Scientist: What surface does this minibinder cover on its target, an HPt domain-containing protein from Thioclava?

The target sequence: MVNVQTENHGVNLVIAQIRRDFVASLLQRSLTLEALKLAAAAAQDKDQAVFEIGAMAHKIAGVAGTLGFDRLSEISLALDTLIGPAGGGNHATTESWTKVQDLVETLLDEMEALMDQADS

The 92-residue starting binder: MENEEILEELRRRFRPLINEFFDFKEERIEERLREGDISVEEAIDLLDFYKDGFSEVLIYFDLFTEQGDEEAVRRIYERAKRYFERIKRRER

Predicted starting complex, target first:
């Protein structure tokens, strides 16, 4: 029991550091994500920006889930699924694009909430 | 102020802000490397992550400035300023 509790305490400290590092990375990720969203909204050719949004969402979903950021992971997975591996075939409809924009805003909001919690 | 003047003012402020943040991250990463908290390979990966990400944001910022898209420029600038101040305070 004591050794298991001691080992779990050490593992929890390492996980806590990894979680803090991930939250620290959210600033750069949120800047990139907002820039990509704005570029896609303004561009006639949305393909590269939407592809990059999907790639970011995919990576965030995996890492966030592993680290226990369940809401962030859920939002990221929904966005990743909506876009798909090839950015929705680079032919996202107007309705699909509205959904992408909404999920990106939700994702940005959750990133900000996590950064706010870390400051407390 | 005219749209062009506003965009040029934000451009003048944004690049130093991003450079200052990258310098802050670089210094923190170097400290962690010296402390043995991360390996050399991990430090390089982190530096590449931040460098690549901020370079991409600067490319889009310049694009929006050239297009005269004041709203996009303001949104990126204000998010960066808000979050950088947060992270700097937290990681001191």
């Amino acid at each position: 029991m004591v050794n298991v509790q001691t080992e779990n305490h050490g593992v929890n400290l390492v996980i806590a550091q990894i979680r803090r590092d991930f939250v620290a990375s959210l600033l750069q990720r949120s800047l990139t994500l907002e820039a990509l969203k704005l570029a896609a909204a303004a561009a006639q050719d949305k393909d590269q920006a939407v592809f990059e949004i999907g790639a970011m969402a995919h990576k965030i979903a995996g890492v966030a889930g592993t680290l226990g950021f369940d809401r962030l992971s859920e939002i990221s997975l929904a966005l990743d699924t909506l876009i798909g591996p090839a950015g929705g075939g680079n032919h996202a409809t107007t309705e699909s694009w509205t959904k992408v924009q909404d999920l990106v805003e939700t994702l940005l909001d959750e990133m900000e909430a996590l950064m706010d919690q870390a400051d407390s | 102020m005219e749209n062009e003047e506003i965009l040029e003012e934000l451009r003048r402020r944004f690049r130093p802000l991003i450079n200052e943040f990258f310098d802050f991250k670089e210094e923190r990463i170097e400290e962690r490397l010296r402390e043995g908290d991360i390996s050399v390979e991990e430090a390089i990966d982190l530096l590449d992550f931040y460098k690549d990400g901020f370079s991409e944001v600067l490319i889009y910022f310049d694009l929006f400035t050239e297009q005269g898209d004041e709203e996009a420029v303001r949104r990126i600038y204000e998010r960066a300023k808000r979050y950088f101040e947060r992270i700097k305070r937290r990681e001191r």

Colleague: A helical face where the target's Leu27, Leu31, Ala35 and Leu38 form a nonpolar strip, bordered by acidic Glu34, Glu112 and Asp116. The binder's second and third helices cover most of it. All structures, and all judgments of whether a change helps, hurts or preserves binding, are computed rather than measured. Each variant is compared with the parent, the best design so far.

Scientist: What happens with binder Arg79 to Tyr, in helix 3?

Colleague: It ranks far worse. Arg79 lies against target Leu31 and Leu108 and forms a salt bridge with Glu34. Tyrosine cannot supply that charge, a plausible cause, though the variant has no reliable docked structure to inspect.

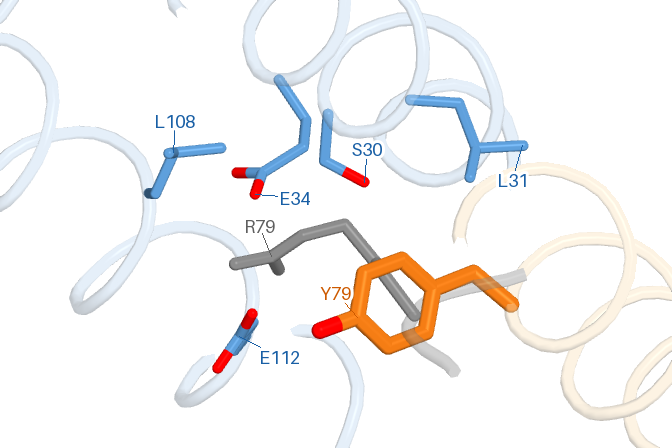
Binder Arg79 to Tyr near target Leu31, Glu34 and Leu108, with the old side chain gray, the new one orange and target residues blue. In every panel, a dashed line is a polar contact in that particular model; the description keeps to bonds found in a majority of the models.

Scientist: And Phe64 to Ile in helix 2, with Arg82 to Lys in helix 3?

Colleague: Predicted binding is reduced. Isoleucine still touches target Leu38 and Ala39, and lysine still pairs with target Glu112. Binder Arg86 loses its bridge to that glutamate, but other contacts form, so the cause is unclear.

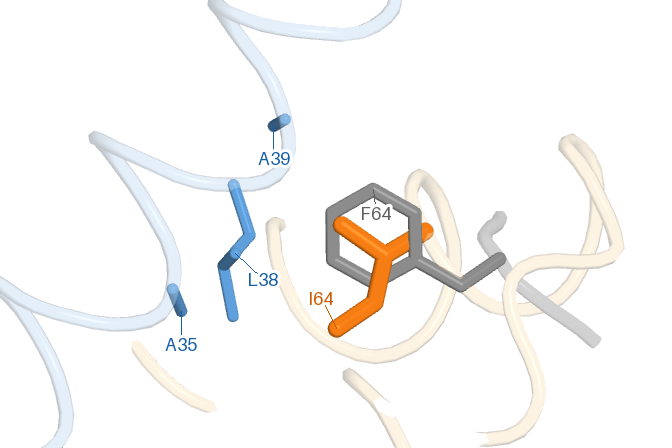
Binder Phe64 to Ile beside target Ala35, Leu38 and Ala39.

Scientist: What about Ala72 to Leu with Arg86 to Glu, both in helix 3?

Colleague: That ranks far lower, with no dependable placement. In the parent, Ala72 meets target Leu38, and Arg86 pairs with target Glu112 and Asp116. Crowding by leucine or repulsion of glutamate could each be responsible.

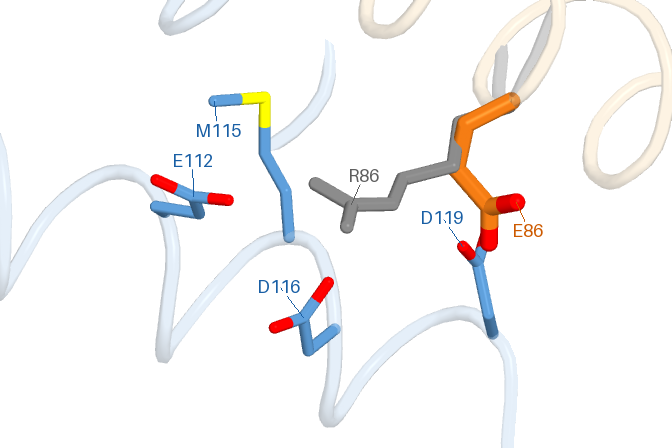
Binder Arg86 to Glu, overlaid on the parent's pose, near target Glu112 and Asp116.

Scientist: And Ala72 to Phe alone?

Colleague: It is predicted to impair binding severely, and the docking is uncertain. Alanine's methyl group fits against target Leu38, where an aromatic ring probably lacks room.

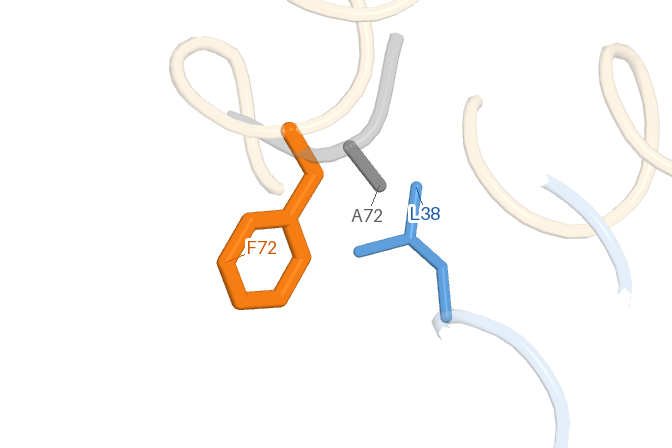
Binder Ala72 to Phe, overlaid on the parent's pose, beside target Leu38.

Scientist: What does Phe21 to Tyr do, in helix 1?

Colleague: It ranks higher and becomes the parent. Either ring rests on target Leu27. Elsewhere, binder Tyr83 gains a hydrogen bond to target Asp116, while binder Arg86 loses a salt bridge. The added hydroxyl has no evident partner to explain the gain.

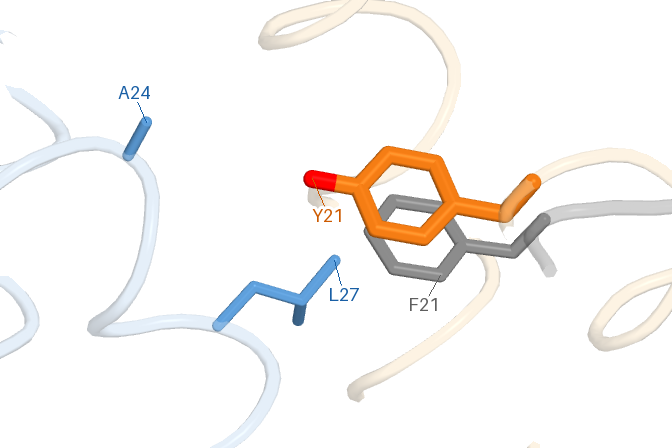
Binder Phe21 to Tyr near target Ala24 and Leu27.

Scientist: Next, Arg32 to Lys in helix 1, with Glu91 to Phe in helix 3?

Colleague: Predicted binding is greatly reduced. Arg32 touches target Gln17 and pairs with Asp21, whereas the shorter lysine only grazes Gln17. Binder position 91 has little contact either way. The lost bridge is a reasonable suspect, but neither change is isolated.

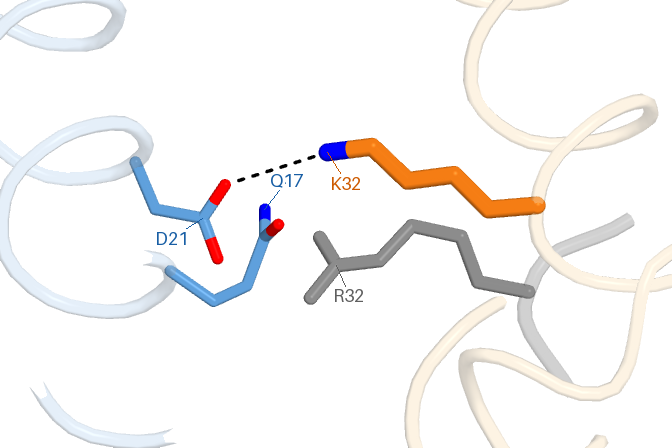
Binder Arg32 to Lys near target Gln17 and Asp21.

Scientist: How about Arg75 to Tyr and Tyr83 to Trp, in helix 3?

Colleague: The pair underperforms badly in silico, yielding no trustworthy complex. Arg75 normally pairs with target Glu34, while Tyr83 fits among target Leu27, Glu112 and Met115. Lost charge, added bulk or both may matter.

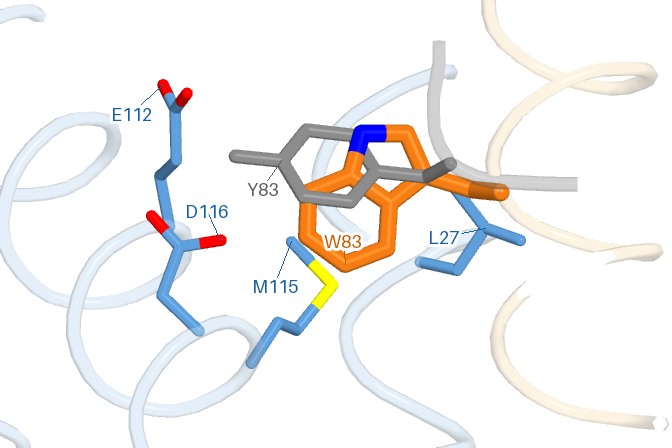
Binder Tyr83 to Trp among target Leu27, Glu112, Met115 and Asp116.

Scientist: And Tyr50 to Phe with Glu56 to Gln, in helix 2?

Colleague: That ranks much worse. Tyr50 sits against target Ser25 and Gln28, but phenylalanine only skims Ala24 and Gln28. Glutamine removes a negative charge near target Glu52, yet any relief from repulsion appears to be outweighed.

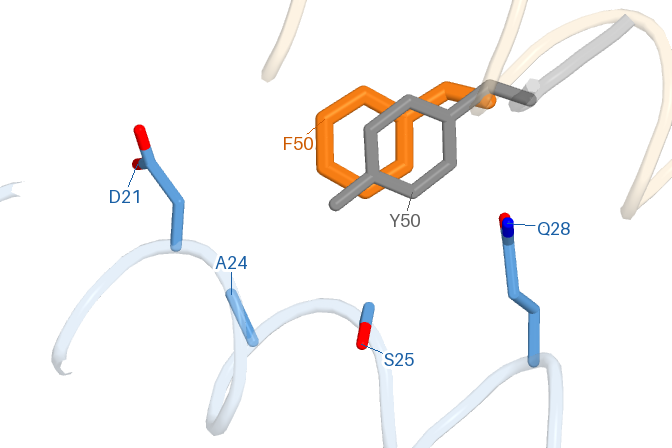
Binder Tyr50 to Phe near target Ala24, Ser25 and Gln28.

Scientist: What of Arg32 to Tyr, with Phe54 to Tyr in helix 2?

Colleague: It ranks far lower, and the binder shifts. Tyr32 trades the bridge to target Asp21 for contact with Val14, Gln17 and Ile18, while Tyr54 scarcely reaches target Gln28. Binder Arg28 takes over the bridge, but helices 2 and 3 lose some packing.

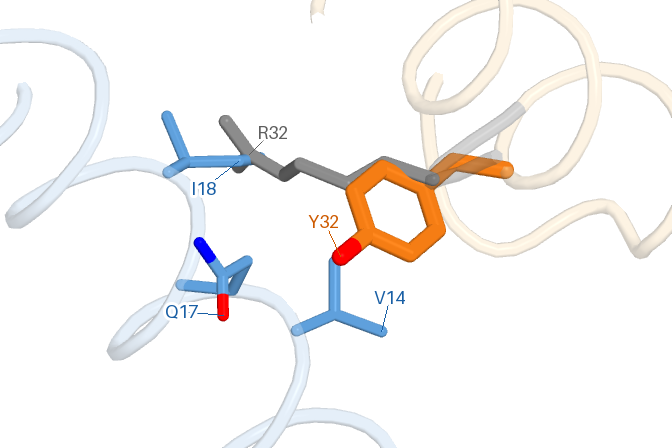
Binder Arg32 to Tyr, with the parent overlaid on the new pose, near target Val14, Gln17 and Ile18.

Scientist: Then Phe49 to Glu in helix 2, with Ala80 to Ile in helix 3?

Colleague: Together they are predicted to impair binding greatly, and no clear arrangement emerges. Phe49 spreads across target Ser25, Gln28 and Arg29, and Ala80 meets target Leu31. Glutamate may sacrifice broad packing, and isoleucine may crowd the strip.

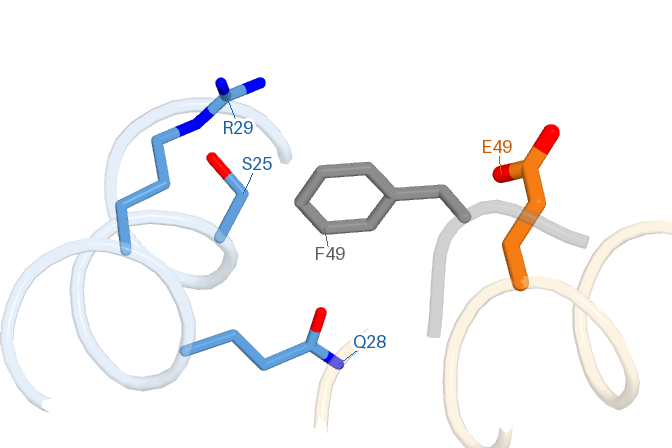
Binder Phe49 to Glu near target Ser25, Gln28 and Arg29.

Scientist: What about Tyr83 to Leu and Ile87 to Ser, in helix 3?

Colleague: Predicted binding is improved, and both carry forward in the new parent. Leu83 gives up the hydrogen bond to target Asp116 but keeps Leu27, Glu112 and Met115 and adds Leu31. Ser87 largely withdraws from target Leu27. Leucine may fit this mostly nonpolar hollow better, although the credit cannot be divided.

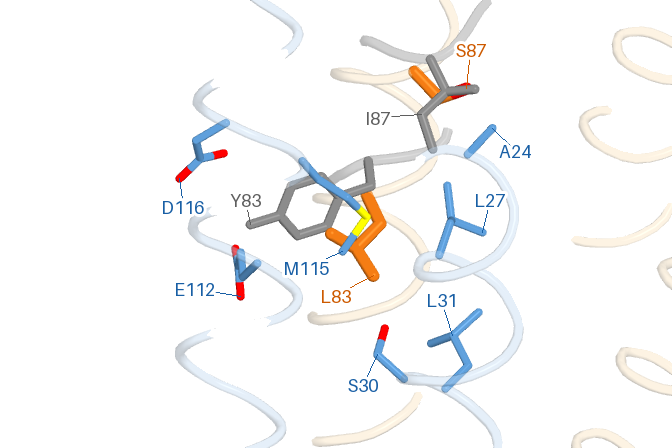
Binder Tyr83 to Leu and Ile87 to Ser near target Leu27, Leu31, Glu112 and Met115.

Scientist: And Arg90 to Val, near the end of helix 3?

Colleague: Predicted binding is essentially unchanged, so the parent stays. Valine still touches target Asp119 but loses the salt bridge to it, suggesting that this peripheral pairing contributes little.

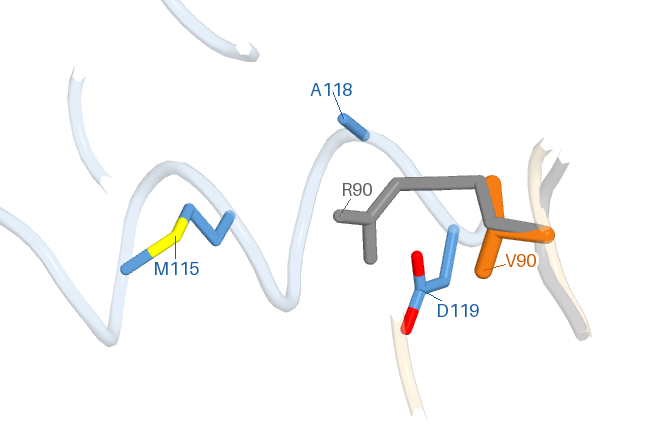
Binder Arg90 to Val near target Ala118 and Asp119.

Scientist: How does Tyr21 to Val fare, with Leu83 back to Tyr?

Colleague: It ranks far worse. The smaller valine loses target Leu27, and Tyr83 lacks leucine's contacts with target Leu31 and Glu112. Binder Phe84 also leaves both target leucines, so the whole nonpolar cluster seems to loosen.

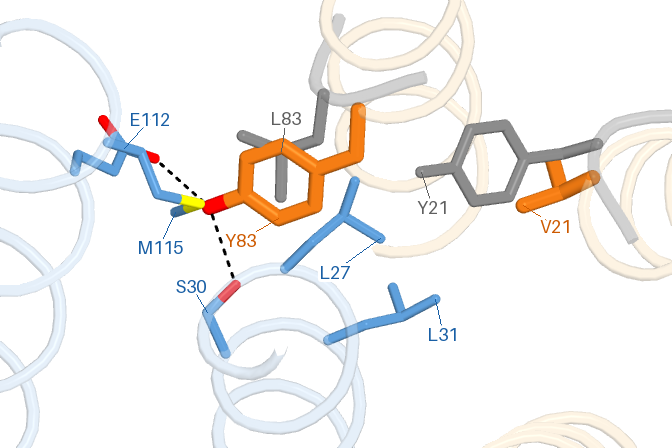
Binder Leu83 to Tyr and Tyr21 to Val near target Leu27, Leu31 and Met115.

Scientist: Next, Arg79 to Glu and Arg82 to Ile?

Colleague: Predicted binding is sharply reduced, with no credible docking. In the parent, both arginines pair with target Glu112, and Arg79 also with target Glu34. Removing both positive charges and adding a negative one probably makes this patch repulsive.

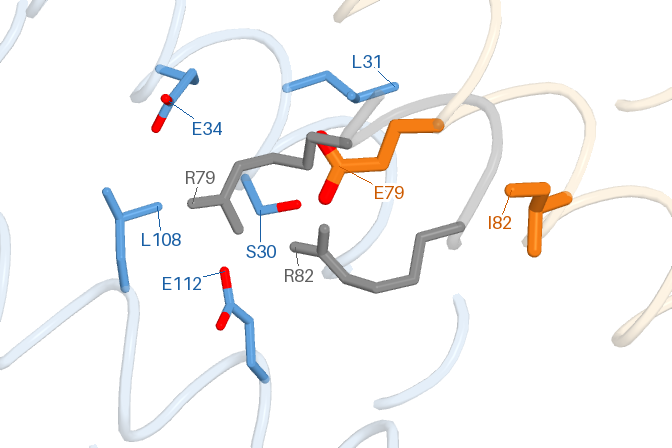
Binder Arg79 to Glu and Arg82 to Ile near target Glu34 and Glu112.

Scientist: And Phe54 to Arg with Arg75 to Met?

Colleague: This variant ranks much lower and cannot be placed reliably. It replaces the ring against target Gln28 with a charge, and methionine cannot reproduce Arg75's bridges to target Glu34 and Glu105. Either could be costly.

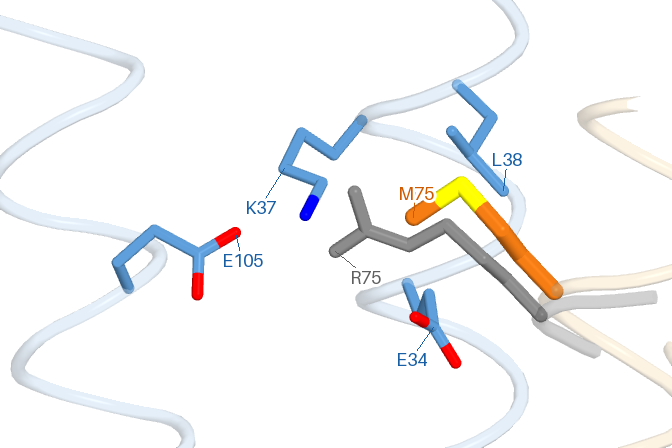
Binder Arg75 to Met near target Glu34, Lys37, Leu38 and Glu105.

Scientist: What about Leu83 to Ile with Arg90 to Asn?

Colleague: It underperforms the parent in silico. Isoleucine keeps target Leu27 and Leu31 but loses Glu112 and Met115, and asparagine drops the bridge to target Asp119. Since position 90 tolerates valine, isoleucine's branching near the backbone is the likelier problem.

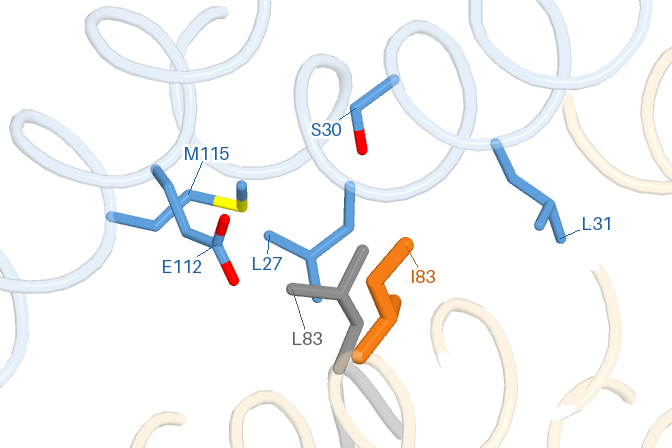
Binder Leu83 to Ile among target Leu27, Leu31, Glu112 and Met115.

Scientist: And Tyr60 to Phe in helix 2, with Arg90 to Ser?

Colleague: It ranks about level, and neither change is kept. Phenylalanine covers target Ala35, Leu36 and Ala39 as tyrosine does, so the hydroxyl looks dispensable. Serine replaces the bridge to target Asp119 with a hydrogen bond.

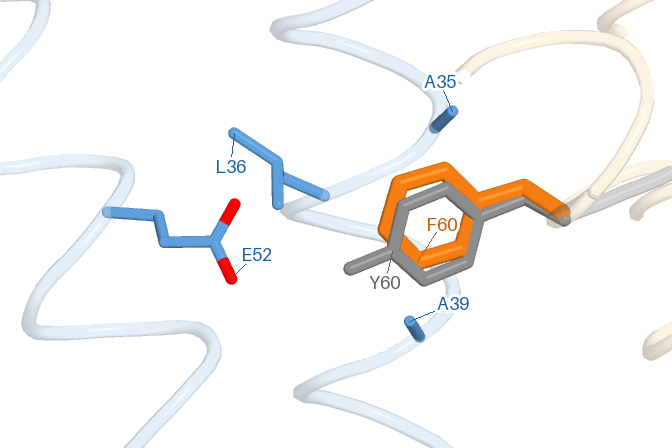
Binder Tyr60 to Phe near target Ala35, Leu36 and Ala39.

Scientist: Which design is best overall?

Colleague: The one combining Phe21 to Tyr, Tyr83 to Leu and Ile87 to Ser. It ranks far better than the start, with a confidently predicted interface.

Its sequence: MENEEILEELRRRFRPLINEYFDFKEERIEERLREGDISVEEAIDLLDFYKDGFSEVLIYFDLFTEQGDEEAVRRIYERAKRLFERSKRRER

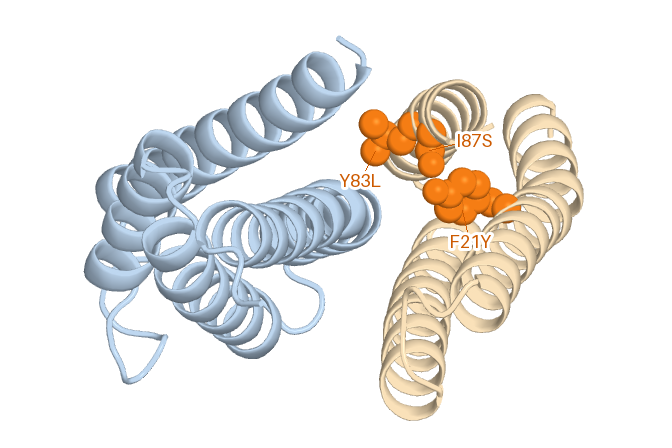
The final complex, with the target pale blue, the binder pale orange and side chains that differ from the start as orange spheres.

Scientist: So what does this target want from a binder?

Colleague: The predictions favor closely fitted nonpolar packing bordered by positive charge. Binder Tyr21, Leu83 and Phe84 gather around target Leu27, the latter two also reaching Leu31. The binder's aromatic rings at 49, 50 and 54 surround target Gln28, and those at 60 and 64 cover the region around target Ala39. Small residues suit binder position 72 and perhaps 80.

Along the border, they favor binder arginines at 75 and 79 facing target Glu34, and probably at 32, 82 and 86 facing target Asp21, Glu112 and Asp116, respectively. Binder position 90 is permissive.

They argue against stripping or reversing the central positive charges, enlarging Ala72, or replacing Leu83 with isoleucine or an aromatic residue. The evidence is most direct for keeping Arg79 and Ala72, since the other warnings rest on paired changes.